The target was an N-acetyltransferase from Bacteroidales.

Target sequence: MAEKEYKDSASRDGYIITLYTDNSSKIERLFIQRDTRKELEKIWRENSNGEPIPPTCSNTQYLGKKILDTFCNGERKGVIGDYEITREPNNSISLIRTYGKGNGMQGLRECAAHFGFEIDPKWNNRQIAPNLIKFIHKLDKADKDAKE

Starting nanobody, numbered sequentially along the chain: QVQLVESGGGLVQAGGSLRLSCAVSGRTSSVNFVGWFRQAPGKEREFVATIDRSGSLILYADSVKGRFTISRDTAKNMVFLQMNSLKIEDTALYYCAVPRIISLRALRDPDGYGYWGQGTQVTVSS

Folding the sequences together gives this model.
Amino acid sequence: MAEKEYKDSASRDGYIITLYTDNSSKIERLFIQRDTRKELEKIWRENSNGEPIPPTCSNTQYLGKKILDTFCNGERKGVIGDYEITREPNNSISLIRTYGKGNGMQGLRECAAHFGFEIDPKWNNRQIAPNLIKFIHKLDKADKDAKE
Amino acid sequence: QVQLVESGGGLVQAGGSLRLSCAVSGRTSSVNFVGWFRQAPGKEREFVATIDRSGSLILYADSVKGRFTISRDTAKNMVFLQMNSLKIEDTALYYCAVPRIISLRALRDPDGYGYWGQGTQVTVSS
């Protein structure tokens, strides 16, 4: 895979948005704490054919392990759709989503909604990503200014 | 087009502390993540920590969590690694680096970094 050169990038609350020199973009999300559990529950619901979350999956570690055992052959790292689930050496669960083919607009809209950024409904991905990056930079500047 | 210069390495006794600095220069406006890596003799370069432009996203290797703190002064284009409770196994040549590939999977991988400093030596004695 040929790697593109990037010209700008912003990250906040586990989102990473990268703008490349050809004006394409990529968006990823590292899920944290409570958001990790919520997203694992969504993965279970979408892949389990209606089975409820087992009652033995009372915490994030148990649910993540159950998902890996059930859908990823018991490996400590597995891929389901856009998601990568990793059971770290300390048994914590890392969950990453790389918004890929056909999902880039969804990722940018989810990120915008998370930060309260209003998207012009006529924009495409190439118009959303640069403006969302600028907005996140403004949020970071506002946090810095508040601490002064 | 990015240059990195590490400083602050030295000899320190086990349990001690040391603060490393990384000066980033050149085309710094596009730099989001800056990472620290280390290489002990005979071993592969290993991830230590990375920090984004604002300090809002920080990743650590499990081996250094709770002992090392990465921080950044973006106005001065400086990145720091505060190393506390140092162990003999922390002895290594420490590098700061800037990615050419921005991906959560690649941020921990030295192969994802395209700009490197020359390194600063940290030696921990008993």
């Amino acid at each position: 895979m040929a790697e593109k050169e990037y010209k700008d990038s912003a990250s906040r609350d586990g989102y990473i948005i990268t703008l490349y020199t050809d004006n394409s973009s990529k968006i990823e999300r590292l899920f944290i704490q409570r958001d990790t559990r919520k997203e694992l529950e969504k993965i279970w619901r979408e892949n389990s054919n209606g089975e409820p979350i087992p009652p033995t999956c009372s915490n994030t570690q148990y649910l993540g392990k159950k998902i890996l055992d059930t859908f990823c052959n018991g490996e400590r790292k597995g891929v389901i759709g856009d998601y990568e689930i990793t059971r770290e050496p300390n048994n914590s669960i890392s969950l990453i989503r790389t918004y890929g083919k056909g999902n880039g607009m969804q990722g940018l809209r989810e990120c915008a909604a998370h930060f309260g950024f209003e998207i012009d409904p006529k924009w495409n991905n190439r118009q959303i990503a640069p403006n969302l990056i600028k907005f996140i930079h403004k949020l970071d500047k506002a946090d810095k200014d508040a601490k002064e | 087009q990015v240059q990195l210069v590490e400083s602050g390495g030295g000899l320190v006794q086990a349990g001690g502390s040391l603060r490393l600095s990384c000066a980033v220069s050149g085309r710094t406006s596009s730099v989001n993540f800056v990472g620290w890596f280390r290489q002990a003799p005979g071993k592969e370069r290993e991830f230590v920590a990375t920090i984004d432009r604002s300090g809002s996203l920080i990743l650590y290797a499990d081996s250094v969590k709770g002992r090392f703190t990465i921080s950044r002064d973006t106005a001065k284009n400086m990145v720091f690694l505060q190393m506390n409770s140092l162990k003999i196994e922390d002895t290594a040549l420490y590098y700061c680096a800037v990615p050419r590939i921005i991906s959560l999977r690649a941020l921990r991988d030295p192969d994802g970094y395209g700009y490197w400093g020359q390194g600063t030596q940290v030696t921990v004695s008993s």

All structures and binding changes here came from a computer model's assessment of each variant's interface, and none was measured.

## Round 1: D52S

We began in the nanobody's CDR2, where D52 lay against the target's S11 and hydrogen-bonded to it. With serine there, the nanobody was predicted to bind far more weakly, so the starting design remained the parent sequence. The model could not place the variant reliably. Perhaps serine was too short, or a poorer acceptor than a carboxylate.

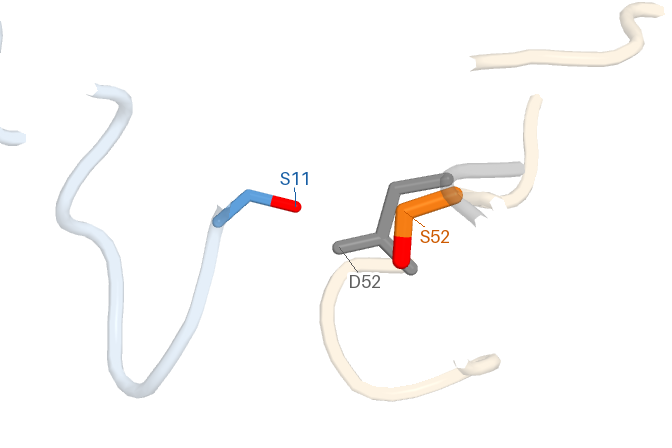
D52S near target S11, with the old side chain gray, the new one orange and target residues blue. The close-ups each come from a single predicted structure, whose polar contacts are dashed; some don't hold up in repeat predictions, and the text doesn't count them.

## Round 2: D52K and L57F

Next, the same aspartate became lysine, while L57, a CDR2 residue resting on target G14 and I16, became phenylalanine. The modelled interface deteriorated sharply, and the pair was dropped. No dependable binding geometry emerged. Lysine cannot accept a hydrogen bond as aspartate does, but the bulkier ring could also have contributed.

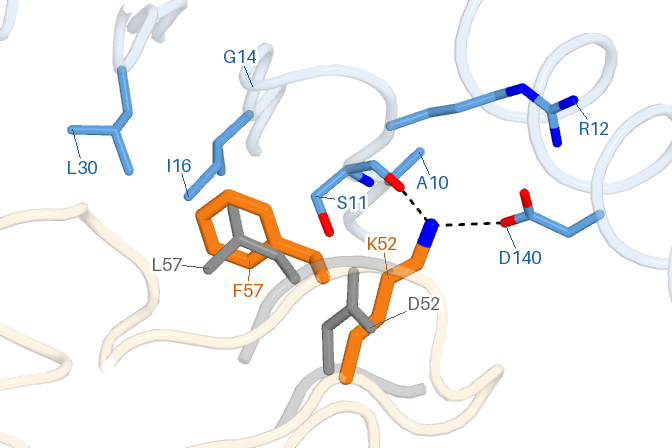
D52K and L57F around target S11, G14, I16 and D140.

## Round 3: L104M

In CDR3, L104 nestled among target I16, E28, L30 and I96, with a backbone hydrogen bond to E28. Methionine was predicted to impair binding and was not kept. Its placement was uncertain, though a flexible chain might fill this largely hydrophobic patch less snugly.

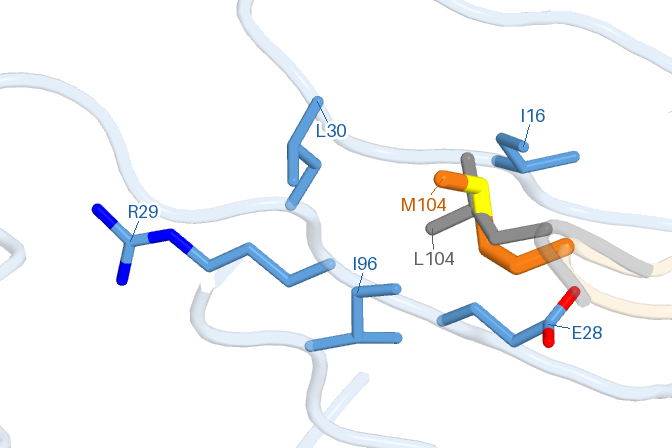
L104M among target I16, E28, L30 and I96.

## Round 4: I102A

Nearby in CDR3, I102 leaned on target Y6, and its backbone hydrogen-bonded to K26. Predicted affinity was much lower with alanine, so isoleucine stayed. There was no trustworthy structure to inspect, but a lone methyl group probably offered Y6 too little surface.

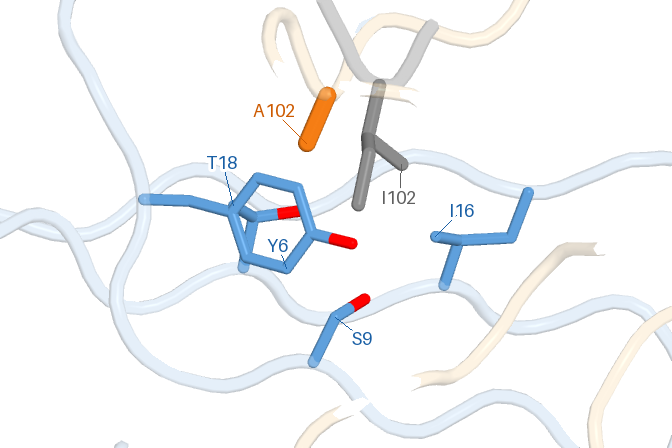
I102A beside target Y6, S9, I16 and T18.

## Round 5: S54D and I102G

This round removed that isoleucine's side chain altogether and put aspartate at CDR2's S54, which touched target D140. The combination was predicted to diminish binding severely and was discarded. The complex was again unresolved. Lost packing at Y6 and repulsion from D140 were both plausible, and could not be separated.

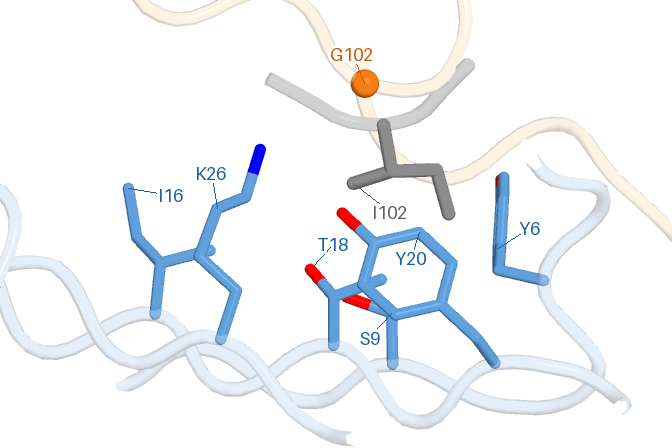
I102G near target Y6, T18 and K26.

## Round 6: I102V

What about valine against the target's Y6? Predicted binding was essentially unchanged, and the parent sequence stood. V102 still touched the tyrosine, although the backbone bond to K26 disappeared. A smaller branched hydrophobe apparently sufficed where alanine had not.

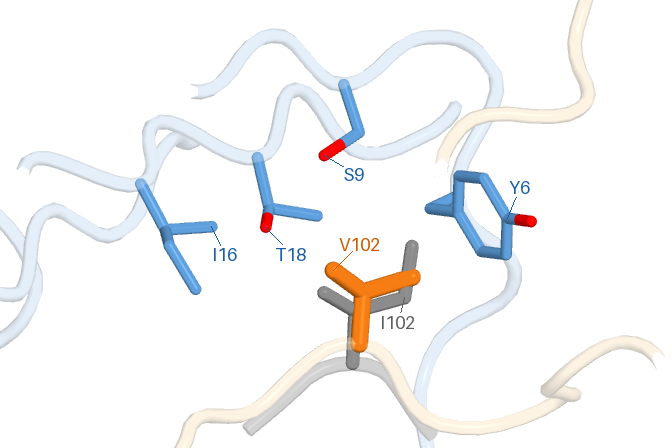
I102V beside target Y6, S9, I16 and T18.

## Round 7: I101E and L104F

Two CDR3 residues changed together: I101, which contacted target E3, and L104, in the patch around I16 and I96. This variant was predicted to bind more tightly and became the parent sequence.

E101 formed a salt bridge with target K26 and a hydrogen bond to Y20. F104 kept leucine's contacts and also reached R29. Elsewhere, the nanobody's framework K65 paired with target E88, and the backbone of I102 bonded to target T18. Both charge pairing and fuller packing could have helped, but this round alone could not apportion the credit.

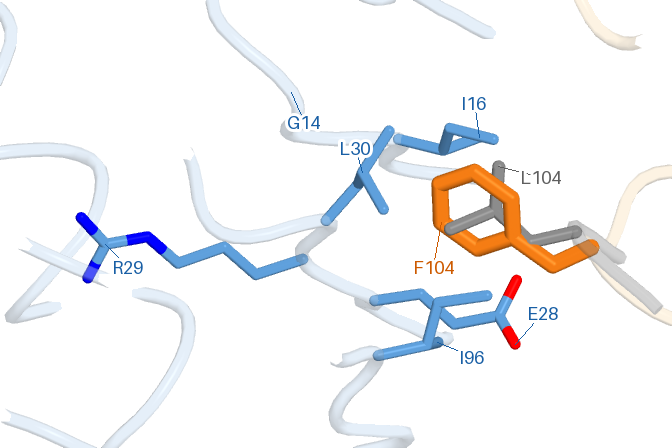
L104F among target I16, E28, R29, L30 and I96.

## Round 8: N32P

In CDR1 of the new parent sequence, N32 hydrogen-bonded to target S9 and S11. Proline was predicted to boost binding greatly, and we carried it forward.

P32 gave up those bonds and settled against target Y6. The nanobody's I102 gained packing on S9 and T18, while its F33 left S11 and its R108 approached the like-charged K77. Proline's ring suits an aromatic neighbor, and its rigidity may have steadied the loop, evidently outweighing the lost polar contacts.

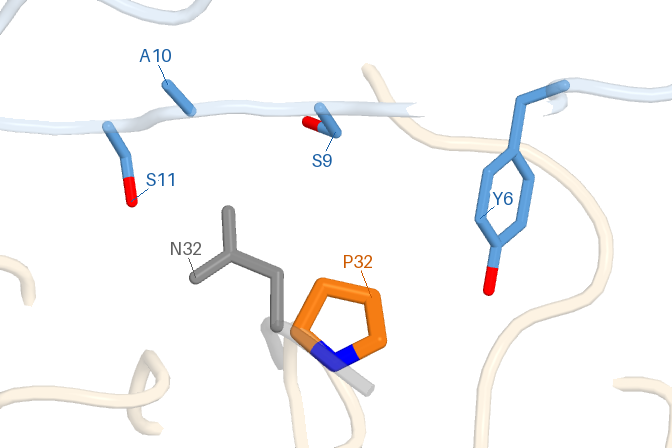
N32P near target Y6, S9, A10 and S11.

## Round 9: S54T

Back in CDR2, S54 now only grazed target D140. With threonine, the modelled interface improved, giving a new parent sequence. T54 packed against D140, probably helped by its extra methyl group. The nanobody's E101 also lay against target Y20 and recovered a hydrogen bond to it that had lapsed.

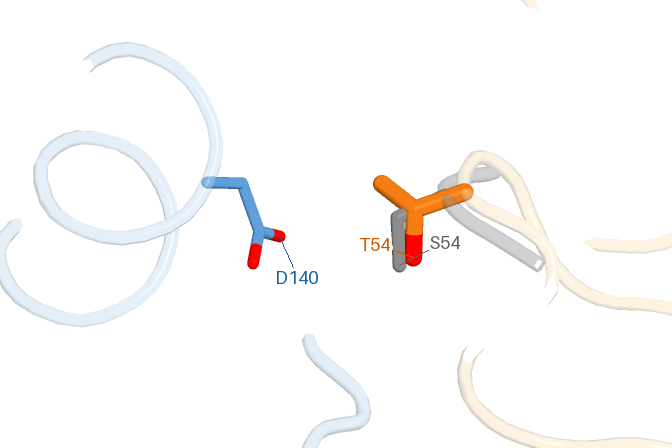
S54T next to target D140.

## Round 10: L57R and R100G

Here L57, now packed against target S11 and I16, became arginine, and CDR3's R100, which just brushed Y6, became glycine. Predicted affinity was far lower, and neither mutation was retained. The model found no convincing arrangement. A charge beside hydrophobic I16 or a floppier CDR3 might have been responsible.

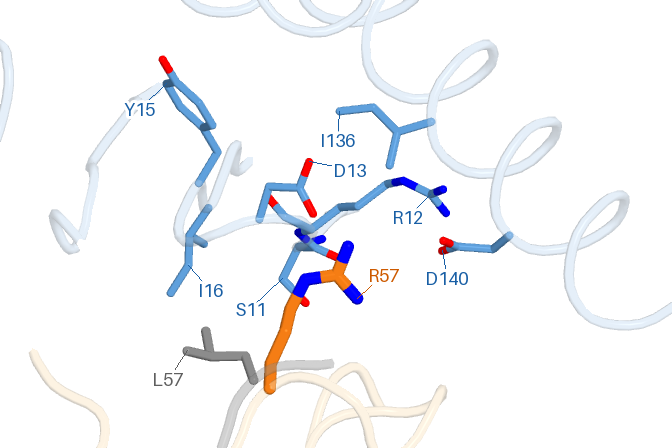
L57R near target S11, R12, D13 and I16, with the variant overlaid on the earlier design's pose.

## Round 11: R108K

CDR3's R108 had mixed surroundings: a salt bridge with target E84, but also the positive K77 close by. Lysine left the modelled interface about as good as before and was not adopted. K108 made no lasting target contact, so the lost attraction and relieved repulsion may have cancelled.

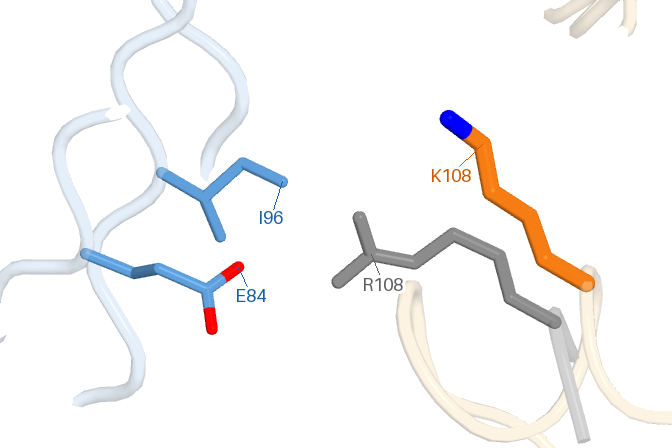
R108K near target E84 and I96.

## Round 12: F104W

We returned to the nanobody's F104, seated on target I16, E28, R29, L30 and I96. Tryptophan was predicted to bind more weakly, so phenylalanine remained.

W104 gained packing and a hydrogen bond at target G14, the latter to its backbone, but lost R29. Other nanobody contacts shifted too: L57 left I16, D62 left P89, and D52 approached the negative D140. The larger ring seemed to unsettle the surrounding fit, despite some new contacts.

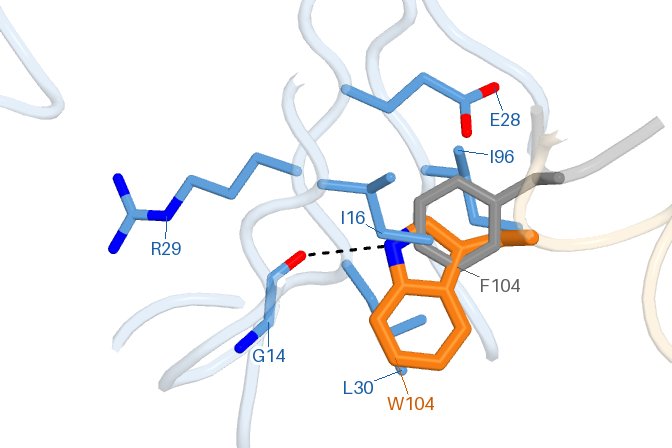
F104W among target G14, I16, E28, R29, L30 and I96.

## Round 13: P32L

Leucine then replaced the CDR1 proline that rested on target Y6. The modelled interface deteriorated badly, and we kept proline. L32 touched S9 instead, while the nanobody lost R53's bond to the S9 backbone, T54's packing on D140 and E101's packing on Y20. Proline's shape, beyond its hydrophobicity, appeared to matter across the loops.

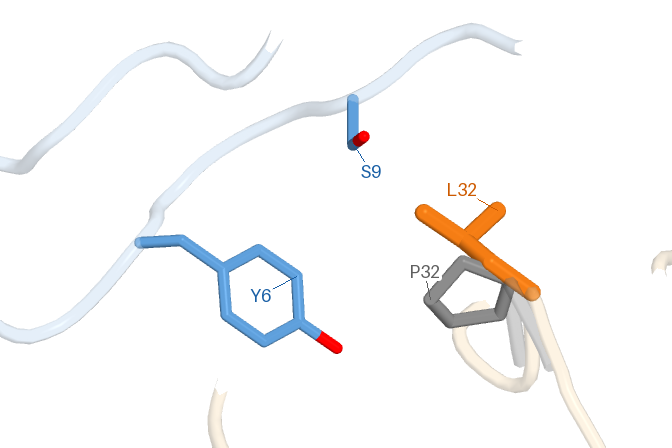
P32L beside target Y6 and S9.

## Round 14: R53P

In CDR2, R53 hydrogen-bonded to the backbone of target S9. Proline here was predicted to impair binding heavily and was rejected. P53 had no persistent contact, and target Y6 lost both its packing with P32 and its bond to the backbone of P99. Proline cannot donate a hydrogen bond, and it may also have distorted this loop.

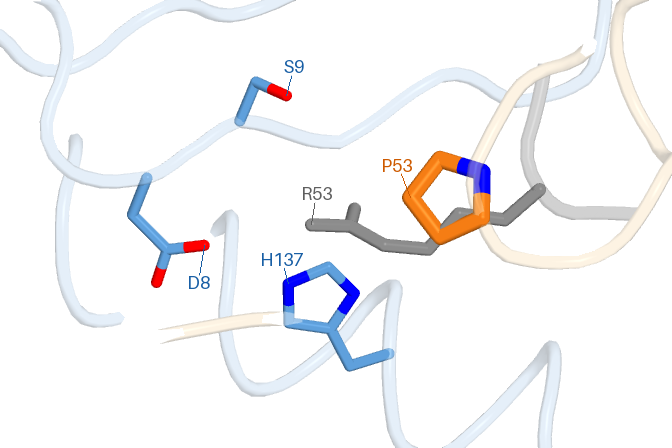
R53P near target D8, S9 and H137.

## Round 15: F104L

This mutation restored the original leucine in the patch spanning target I16, E28, R29, L30 and I96. Predicted affinity was lower, leaving the parent sequence intact. L104 held the backbone bond to E28 but missed R29 and L30. That isolated a benefit of phenylalanine in this background, probably from broader coverage.

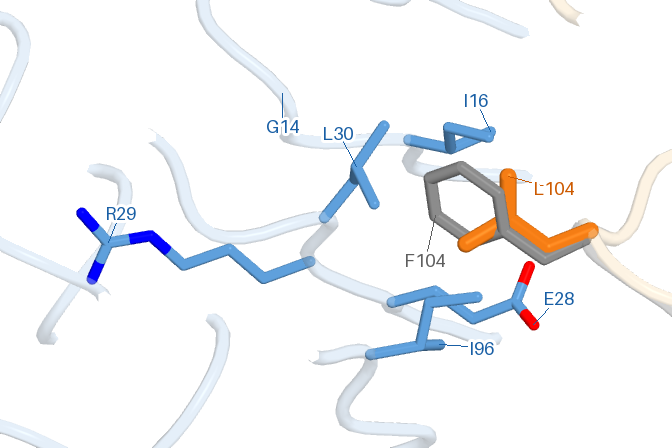
F104L among target I16, E28, R29, L30 and I96.

## Round 16: F104Y

Tyrosine added a hydroxyl to the ring in that same patch. The prediction showed no appreciable change in binding, and F104 stayed. Y104 hydrogen-bonded to the backbone of target G14 but no longer touched R29, which looked like an even trade.

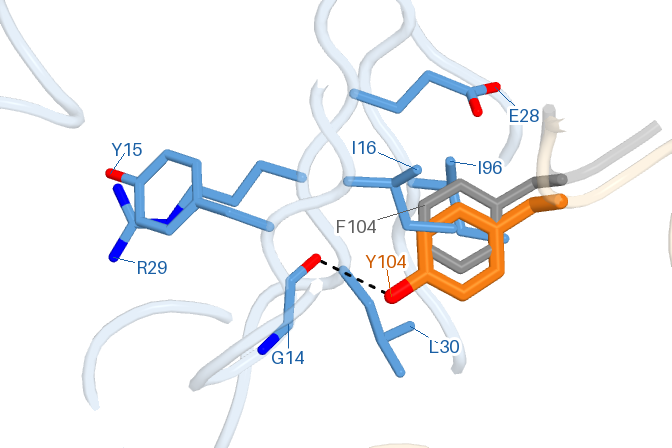
F104Y among target G14, I16, E28, R29, L30 and I96.

## Round 17: I102L

By now, the nanobody's I102 packed against target Y6, S9 and T18, with a backbone bond to T18. Leucine was predicted to bind about equally well and was not taken forward. L102 retained only Y6, while the nanobody's F33 gained contact with I16. As with valine, touching Y6 seemed to be enough.

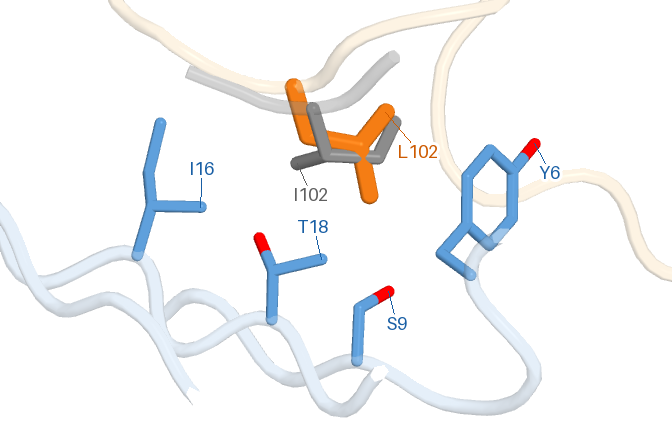
I102L beside target Y6, S9, I16 and T18.

## Round 18: R53Y and R108T

This round replaced R53, bonded to the target's S9 backbone, and R108, lying near E84 and K77. Together, the mutations were predicted to diminish binding drastically, and both were set aside.

Y53 packed against target A10, H137 and D140 and hydrogen-bonded to H137, D140 and the S11 backbone. However, the S9 bond vanished, as did the nanobody's S56 bond to the S11 backbone, and T108 made no stable contact. The contacts did not readily explain so large a drop, and neither mutation was tested alone.

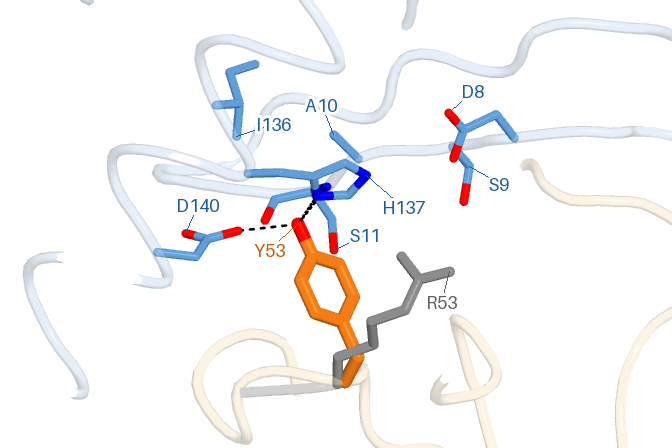
R53Y near target S9, A10, S11, H137 and D140.

## The resulting design

The best design came from round 9 and carried N32P, S54T, I101E and L104F. It had a confidently modelled interface and was predicted to bind far more tightly than the starting nanobody.

Final sequence: QVQLVESGGGLVQAGGSLRLSCAVSGRTSSVPFVGWFRQAPGKEREFVATIDRTGSLILYADSVKGRFTISRDTAKNMVFLQMNSLKIEDTALYYCAVPREISFRALRDPDGYGYWGQGTQVTVSS

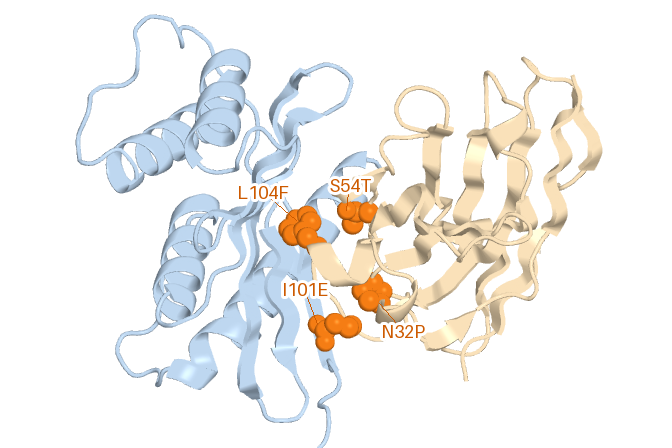
The final complex, with the target pale blue, the nanobody pale orange and the side chains that differ from the start as orange spheres.

So what did this target want? The predictions favored hydrophobic contact with its Y6, from proline at nanobody position 32 and isoleucine, valine or leucine at 102. The patch around target I16, L30 and I96 suited phenylalanine or tyrosine at 104, with a backbone bond to E28.

In CDR2, they favored D52 and R53 as hydrogen-bonding partners for target S11 and S9, and threonine at 54 against D140. Nanobody E101 complemented target K26 and Y20, and L57 covered I16, although neither position was tested alone. R108 could give way to lysine.

The predictions argued against serine at 52, proline at 53, leucine at 32, alanine at 102, and tryptophan or a nonaromatic side chain such as methionine or leucine at 104. Extra hydrogen bonds did not ensure higher predicted affinity, and preserving the fit of neighboring loops appeared to matter more.